A phenylalanine stood midway along a stripe of leucines and methionines on a helix of heat shock factor binding 1 from Penicillium, with charged side chains lining the edges. This protein was the target for a 73-residue minibinder, which laid two helices against the stripe. Every structure and binding effect described here was predicted by computation, and none was measured experimentally.

Target sequence: MPEDSSPAKTSAEESLLSQPNSDAQGQLTAAVDELLDQLQGKFENVSKEMFGKLDDMTRRLDELEAALSAAKNDASATPPQ

Starting binder sequence: NSKIKELQEDTKILKQSVKAAQKLLKKLLKRSKKKKSDEDIAILLSALLSFFIIEFKIFKIDKRIDKIVKELN

The predicted pose of the binder on its target:
Amino acid sequence: MPEDSSPAKTSAEESLLSQPNSDAQGQLTAAVDELLDQLQGKFENVSKEMFGKLDDMTRRLDELEAALSAAKNDASATPPQ
Amino acid sequence: NSKIKELQEDTKILKQSVKAAQKLLKKLLKRSKKKKSDEDIAILLSALLSFFIIEFKIFKIDKRIDKIVKELN
Repeated sequence: MPEDSSPAKTSAEESLLSQPNSDAQGQLTAAVDELLDQLQGKFENVSKEMFGKLDDMTRRLDELEAALSAAKNDASATPPQ
Repeated sequence: NSKIKELQEDTKILKQSVKAAQKLLKKLLKRSKKKKSDEDIAILLSALLSFFIIEFKIFKIDKRIDKIVKELN
């Protein structure tokens, strides 16, 4: 039996029909997974930025502690030899 | 002095940002355990560990600021 009695015009609608049937949860899951991947990359970038800020704050603290120690030595104690 | 207040404010902002990131990562891990591969879970755990390390470093900075404030008073 030949099946040449004019197939559907295009497969575009068949692709749509084959996707939305029982895969609505699957499409939501794929969208959530893609969002998670994007967020994962953003968290890595934020982490690196925060490590840089921490390093800068440590450097600023080192300077303040040195300045405070110098001022305290001048104000409170006889100088060391 | 104003430099110490700037450091205190920067520390506060950083603490808030770290805690927000940790909260979001923990929620993502809960969802990922249900549907994602072990590799994706490991990447999310690694990111979460990085933020815990950052939190520890912030805690050390906070202690150093407190010491400076005590010496000024």

Each mutant was made from the running best, initially the starting binder, and its replacements were carried forward only if it came out ahead.

The first mutant carried Arg64→Leu, in the binder's second helix. The arginine had rested on target Leu61 and formed salt bridges with target Asp62 and Glu65. The replacement was predicted to be neutral. The leucine found no lasting partner and the binder sat differently, so the comparison did not cleanly test the salt bridges.

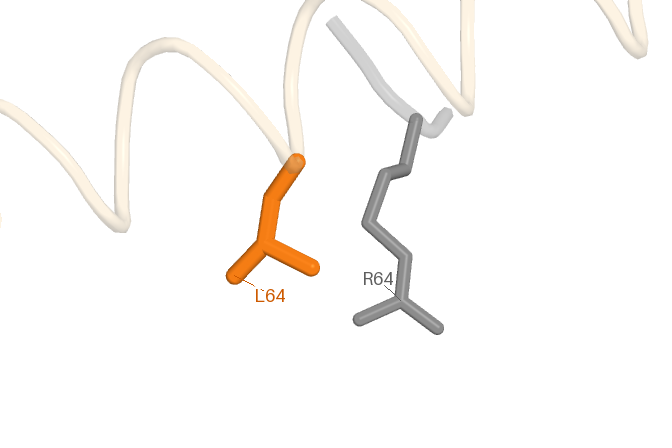
Arg64→Leu, with the old side chain gray and the new one orange; target residues, blue elsewhere, were too distant to draw. Here and below, any dashes link polar atoms that lie close in one sampled model; a bond that most other predictions lack is treated as absent in the text.

Leu14→Gln and Ile61→Leu altered both helices. Leu14 had touched target Lys53 and Leu54, and Ile61 target Met57 and Leu61. The pair came out behind in the prediction, and the binder could not be placed reliably. A polar amide may have suited the stripe poorly, although the change in branching at position 61 could also have mattered.

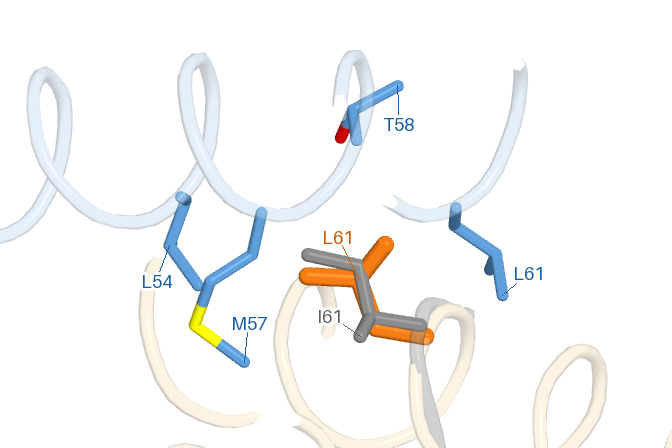
Ile61→Leu beside target Leu54, Met57, Thr58 and Leu61.

The next mutant combined Leu7→Glu, Leu44→Ile, Ile58→Lys and Ile68→Leu. Leu7 had contacted target Met57, Arg60, Leu61 and Leu64; binder Leu44 had met target Gln40, Ile58 had grazed target Leu54, and Ile68 had lain against target Glu65 and Leu68. The prediction was essentially unchanged. No dependable arrangement emerged to explain why two new charges were tolerated.

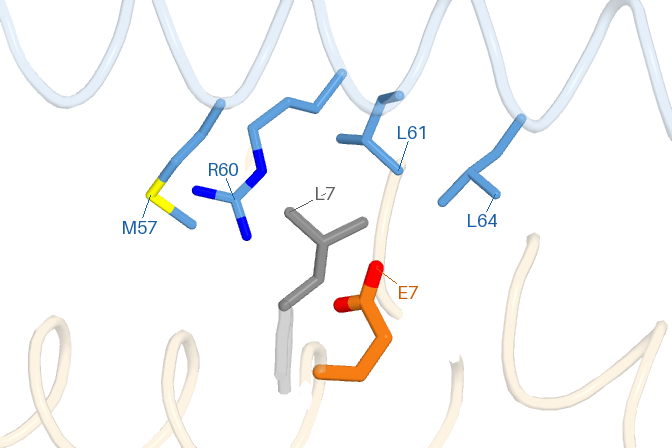
Leu7→Glu, overlaid on the earlier complex near target Met57, Arg60, Leu61 and Leu64.

Glu6→Trp, Lys36→His, Leu44→Ile and Lys57→Glu followed. Glu6 had brushed target Arg60, while Lys36, in the loop, had touched target Leu36 and paired with target Asp37. Leu44 had met target Gln40, and Lys57 target Phe51 and Leu54. This set was predicted to be deleterious. Its contacts were uncertain, but losing positive charge near an acidic surface was a plausible cause.

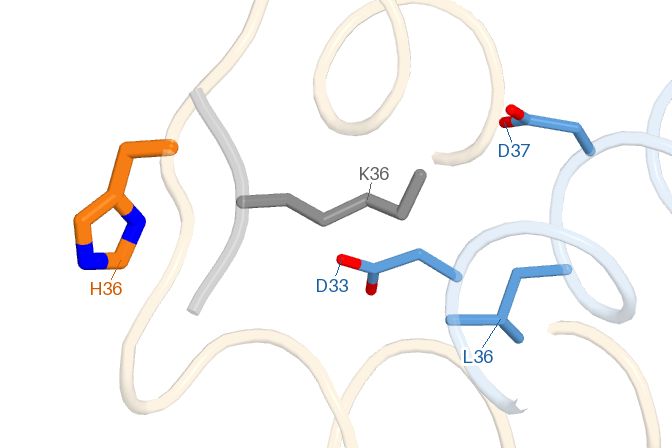
Lys36→His, overlaid on the earlier complex near target Asp33, Leu36 and Asp37.

Another mutant joined Asp10→Asn, Lys36→Tyr, Ile54→Arg and Glu71→Arg. Asp10 had engaged target Met57 and Arg60, Lys36 target Leu36 and Asp37, and Glu71 target Leu68. Ile54 had nestled among target Ser47, Met50, Phe51 and Leu54. The prediction put this mutant behind, without a trustworthy complex. Burying arginine at position 54 may have been costly, since charged groups give up water reluctantly, but that replacement was not isolated.

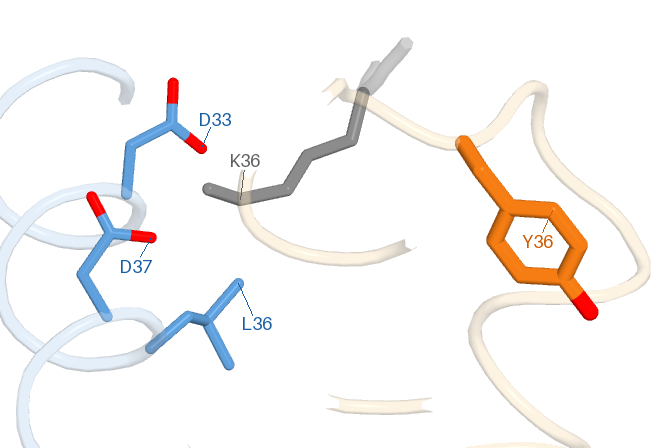
Lys36→Tyr, overlaid on the earlier complex near target Asp33, Leu36 and Asp37.

Glu39→Lys reversed a charge early in the second helix, where the glutamate had no regular target partner. It was predicted to be beneficial, and the mutant became the running best. Lys39 formed a salt bridge with target Asp37, suggesting that a positive charge better complemented this acidic edge. Elsewhere, binder Glu6 paired with target Arg60 and binder Asp40 reached target Leu36, while binder Leu28 left target Leu36 and Leu39.

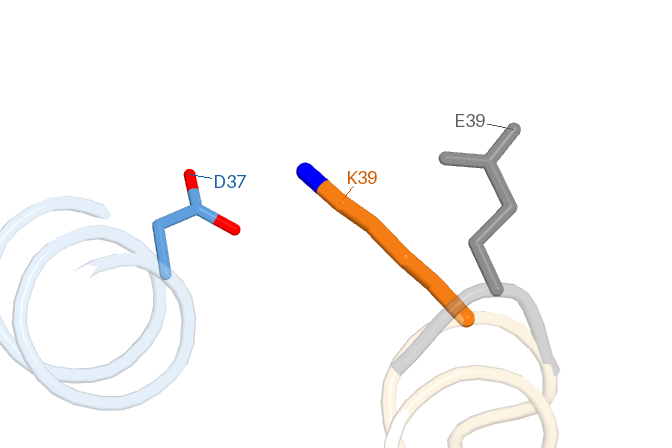
Glu39→Lys beside target Asp37, with the old binder overlaid on the new complex.

Onto this background came Leu14→Phe, Asp40→Glu, Phe51→Leu and Arg64→Ile. Leu14 had touched target Met50 and Leu54, and Asp40 had sat on target Leu36, near the similarly charged target Asp33. Binder Phe51 had covered target Phe43, Val46, Ser47 and Met50, and binder Arg64 had retained its original partners. The mutant fell far behind in the prediction. No reliable placement emerged; reshaping two central hydrophobic side chains while removing salt bridges may have been too disruptive.

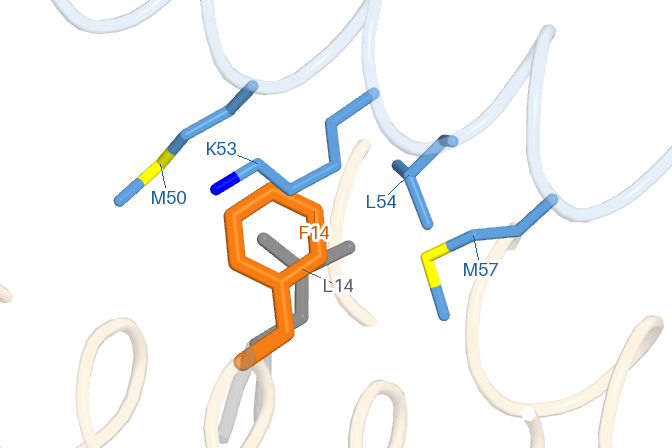
Leu14→Phe among target Met50, Lys53, Leu54 and Met57.

Ala21→Leu was paired with Lys57→Arg. The alanine had no persistent contact in the running best, whereas the lysine lay across target Phe51 and Leu54. Together the replacements were predicted to be deleterious. The modelled complex was too uncertain to supply a reason or implicate either one.

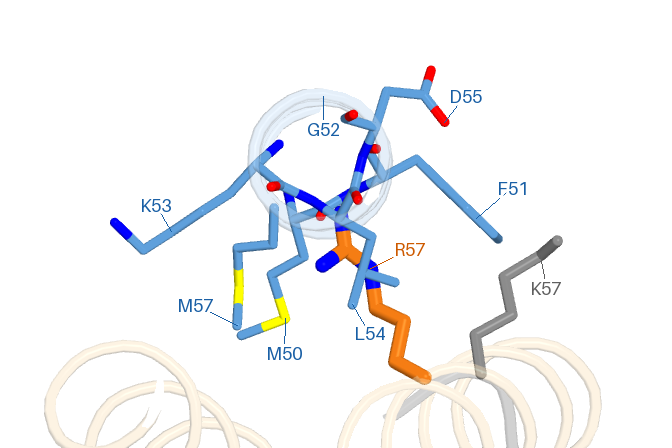
Lys57→Arg, overlaid on the earlier complex along target Met50 through Asp55 and Met57.

Val18→Met and Ile65→Val lengthened one side chain and shortened another. Val18 had rested on target Met50, and Ile65 had only skimmed target Leu61. This mutant came out behind in the prediction, its position on the target unresolved. Both replacements remained hydrophobic, so the difficulty may have been one of shape.

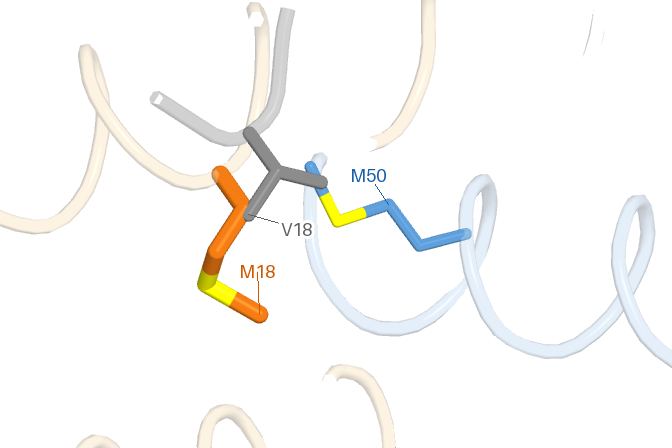
Val18→Met beside target Met50.

Leu28→Asp, late in the first helix, changed a residue that had leaned on target Phe43. The replacement was predicted to be deleterious. Although the new contacts could not be established, a short, charged side chain was probably a poor substitute for leucine against an aromatic ring.

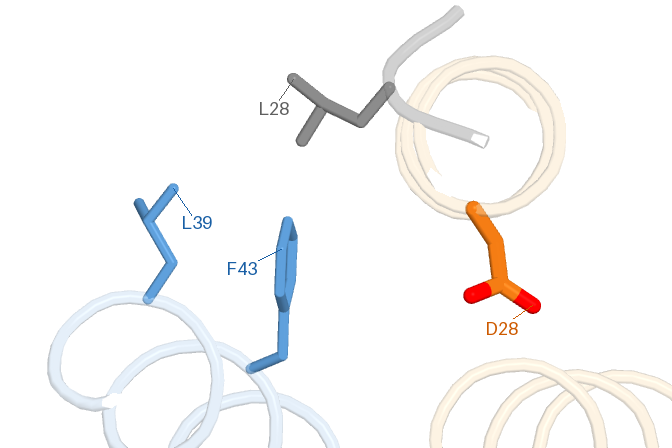
Leu28→Asp, overlaid on the earlier complex near target Leu39 and Phe43.

Ile13→Glu, Arg31→Leu, Lys35→His and Lys57→Arg were made together. Ile13 and Arg31 had lacked stable partners, Lys35 had grazed target Val32, and Lys57 had lain on target Phe51 and Leu54. The mutant came out ahead in the prediction, and all four replacements were kept. Arg57 preserved the lysine's packing and added a salt bridge to target Asp55, while the other three made no sustained contact. That bridge offered a possible explanation, but Arg57 had also appeared in a losing pair, so it could not take sole credit.

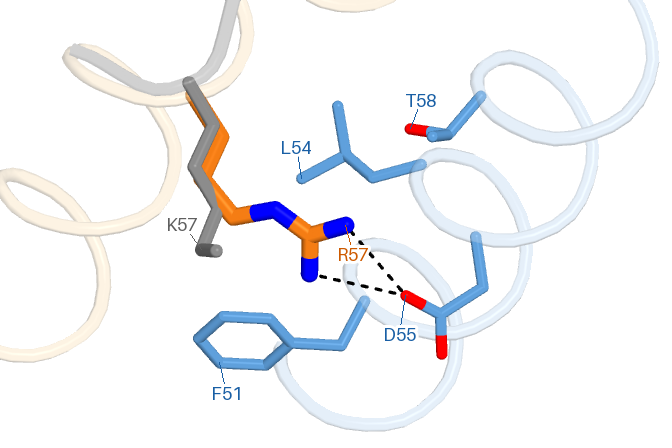
Lys57→Arg beside target Phe51, Leu54, Asp55 and Thr58.

Leu7→Arg and Ser50→Gln came next. Leu7 had fitted against target Met57, Arg60 and Leu61, and Ser50 had lightly touched target Ser47 and Phe51. In the prediction, the pair came out behind. The binder adopted a different placement, with Arg7 on target Leu68 and Gln50 unengaged. Repulsion from target Arg60 may have contributed, which would fit the earlier tolerance of glutamate at position 7.

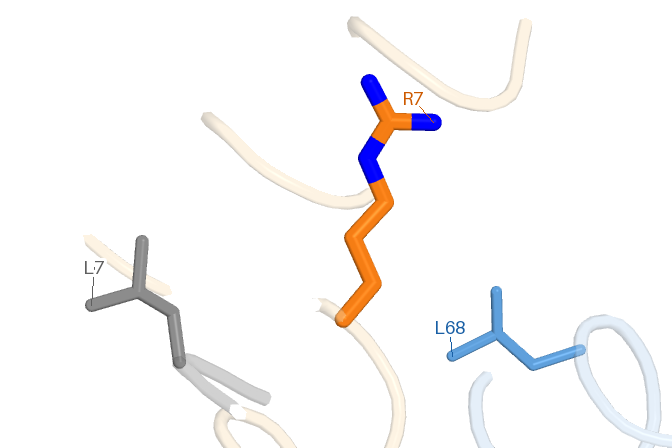
Leu7→Arg beside target Leu68, with the old binder overlaid on the new complex.

Leu14→Trp and Leu28→Val exchanged two leucines of the first helix. Leu14 had contacted target Met50, Lys53 and Leu54, and Leu28 target Phe43. The pair came out far behind in the prediction, with no credible placement. Tryptophan may have been too bulky, or valine too short.

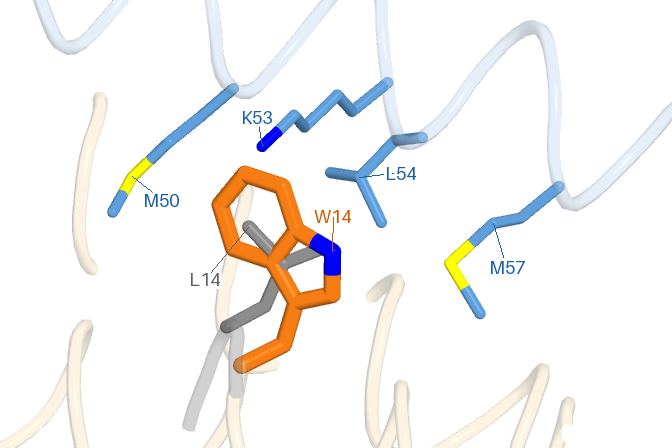
Leu14→Trp among target Met50, Lys53, Leu54 and Met57.

Another mutant comprised Leu7→Pro, Leu24→Lys, Ile61→Val and Glu71→Ser. Leu7 had lain against target Met57, Arg60 and Leu61; binder Leu24 had touched target Phe43, Ile61 had spanned target Met57 and Leu61, and Glu71 had paired with target Lys72. The predicted effect was strongly deleterious. Pro7, Lys24 and Ser71 held no lasting partners, and Val61 kept only target Met57. The binder shifted, gaining some packing elsewhere but losing contacts that included its Asp10 bridge to target Arg60. Proline's tendency to break helices may have compounded the loss of hydrophobic surface.

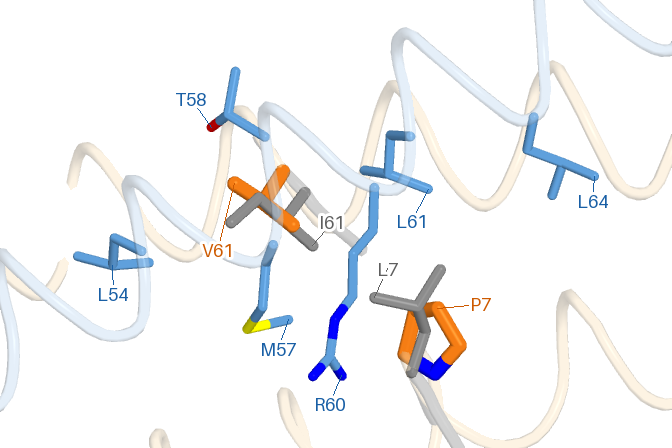
Leu7→Pro and Ile61→Val near target Leu54, Met57, Arg60, Leu61 and Leu64.

Thr11→Asp and Ala21→Leu both lay in the first helix. The threonine had just reached target Met57, and the alanine had no consistent partner. The pair was predicted to be beneficial and was carried forward. Leu21 packed against target Phe43, Val46 and Met50, while Asp11 remained peripheral. Binder Glu13 gained a bridge to target Lys53, although binder Val18 and Phe51 lost some packing. Leucine probably filled space that alanine could not, but its earlier loss alongside Arg57 suggested a dependence on the surrounding sequence.

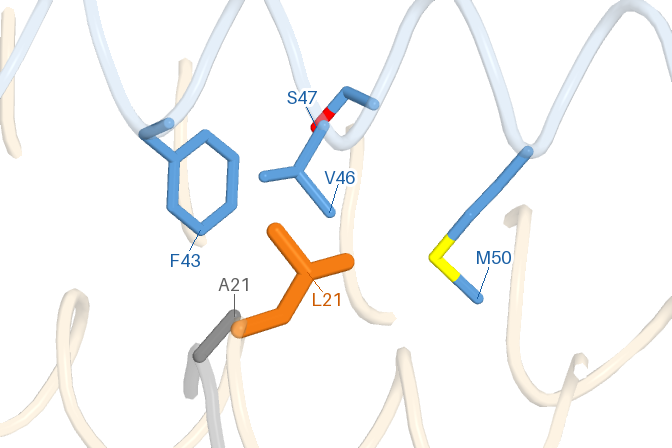
Ala21→Leu among target Phe43, Val46, Ser47 and Met50.

Leu28→Ile accompanied Asp40→Ala. Leu28 now rested on target Leu39, and Asp40 grazed target Leu36. Coming out ahead in the prediction, this mutant became the running best. Ile28 reached both target Leu39 and Phe43, while Ala40 still only brushed target Leu36. Either broader packing or less negative charge near an acidic patch could have helped.

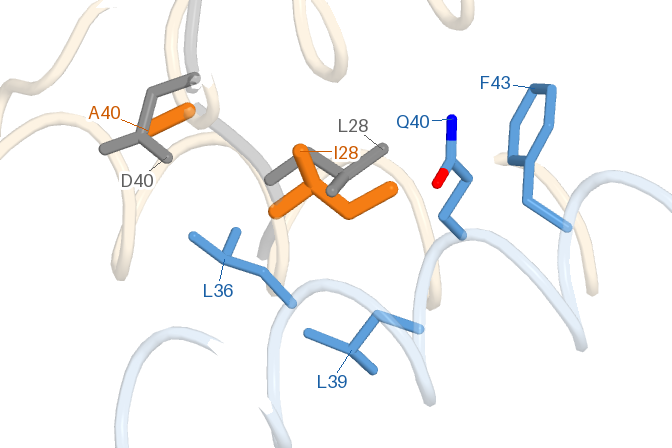
Leu28→Ile and Asp40→Ala near target Leu36, Leu39, Gln40 and Phe43.

Asp11→His, Leu31→Ala, Ile43→Val and Arg64→Tyr formed another mutant. Asp11 had skimmed target Met57, and Leu31 had settled on target Val32, Leu35 and Leu36. Ile43 had met target Leu36 and Gln40, and Arg64 had bridged target Asp62 and Glu65. The set was predicted to be deleterious. His11 packed against target Met57, and Tyr64 exchanged the salt bridges for hydrogen bonds. Ala31 lost target Val32 and Val43 lost target Leu36, so thinner packing may have outweighed any gains.

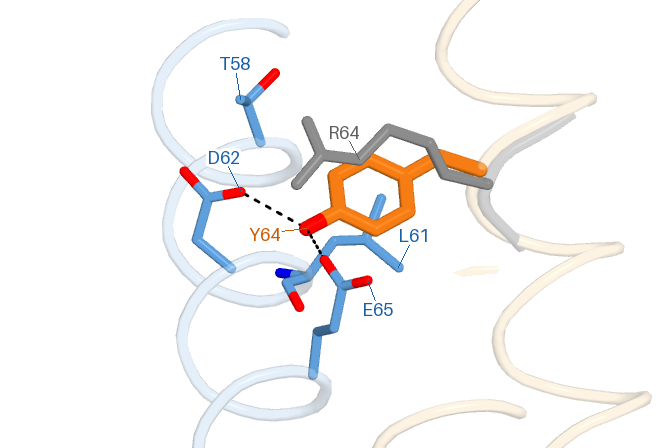
Arg64→Tyr beside target Thr58, Leu61, Asp62 and Glu65.

Leu14→Ser was combined with Lys39→Leu. Leu14 had sat among target Met50, Lys53, Leu54 and Met57, and Lys39 had paired with target Asp37. The prediction placed the mutant far behind and left its contacts undetermined. Removing a central hydrophobic side chain and a salt bridge together was the likely cause.

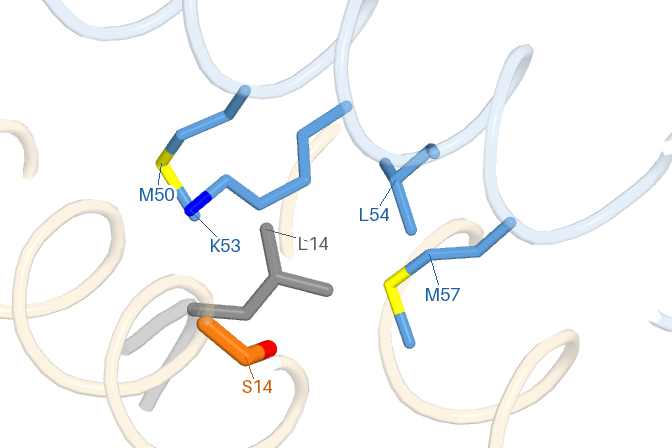
Leu14→Ser, overlaid on the earlier complex near target Met50, Lys53, Leu54 and Met57.

The overall best was the mutant that added Ile28 and Ala40 to the retained Asp11, Glu13, Leu21, Leu31, His35, Lys39 and Arg57. It came out far ahead of the start in the prediction, with a confidently modelled interface.

Final binder sequence: NSKIKELQEDDKELKQSVKALQKLLKKILKLSKKHKSDKAIAILLSALLSFFIIEFRIFKIDKRIDKIVKELN

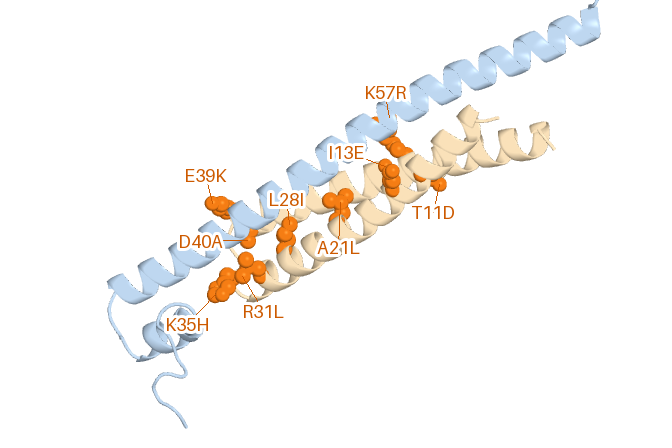
The final complex, with the target pale blue, the binder pale orange and the replaced side chains as orange spheres.

The predictions favored aliphatic side chains along the target's hydrophobic stripe: binder leucines at 7, 14, 21, 24 and 31, and isoleucines at 28, 43, 54, 61 and 68. At the edges they favored complementary charges, most clearly binder Lys39 opposite target Asp37. Binder Arg57 and Arg64 also faced acidic partners, and binder Asp10, Glu13 and Glu71 faced basic ones. The predictions disfavored aspartate at binder position 28 and, on the weaker evidence of combined replacements, polar or aromatic residues at 14, proline or arginine at 7, arginine at 54, and smaller side chains at 31, 43 and 61.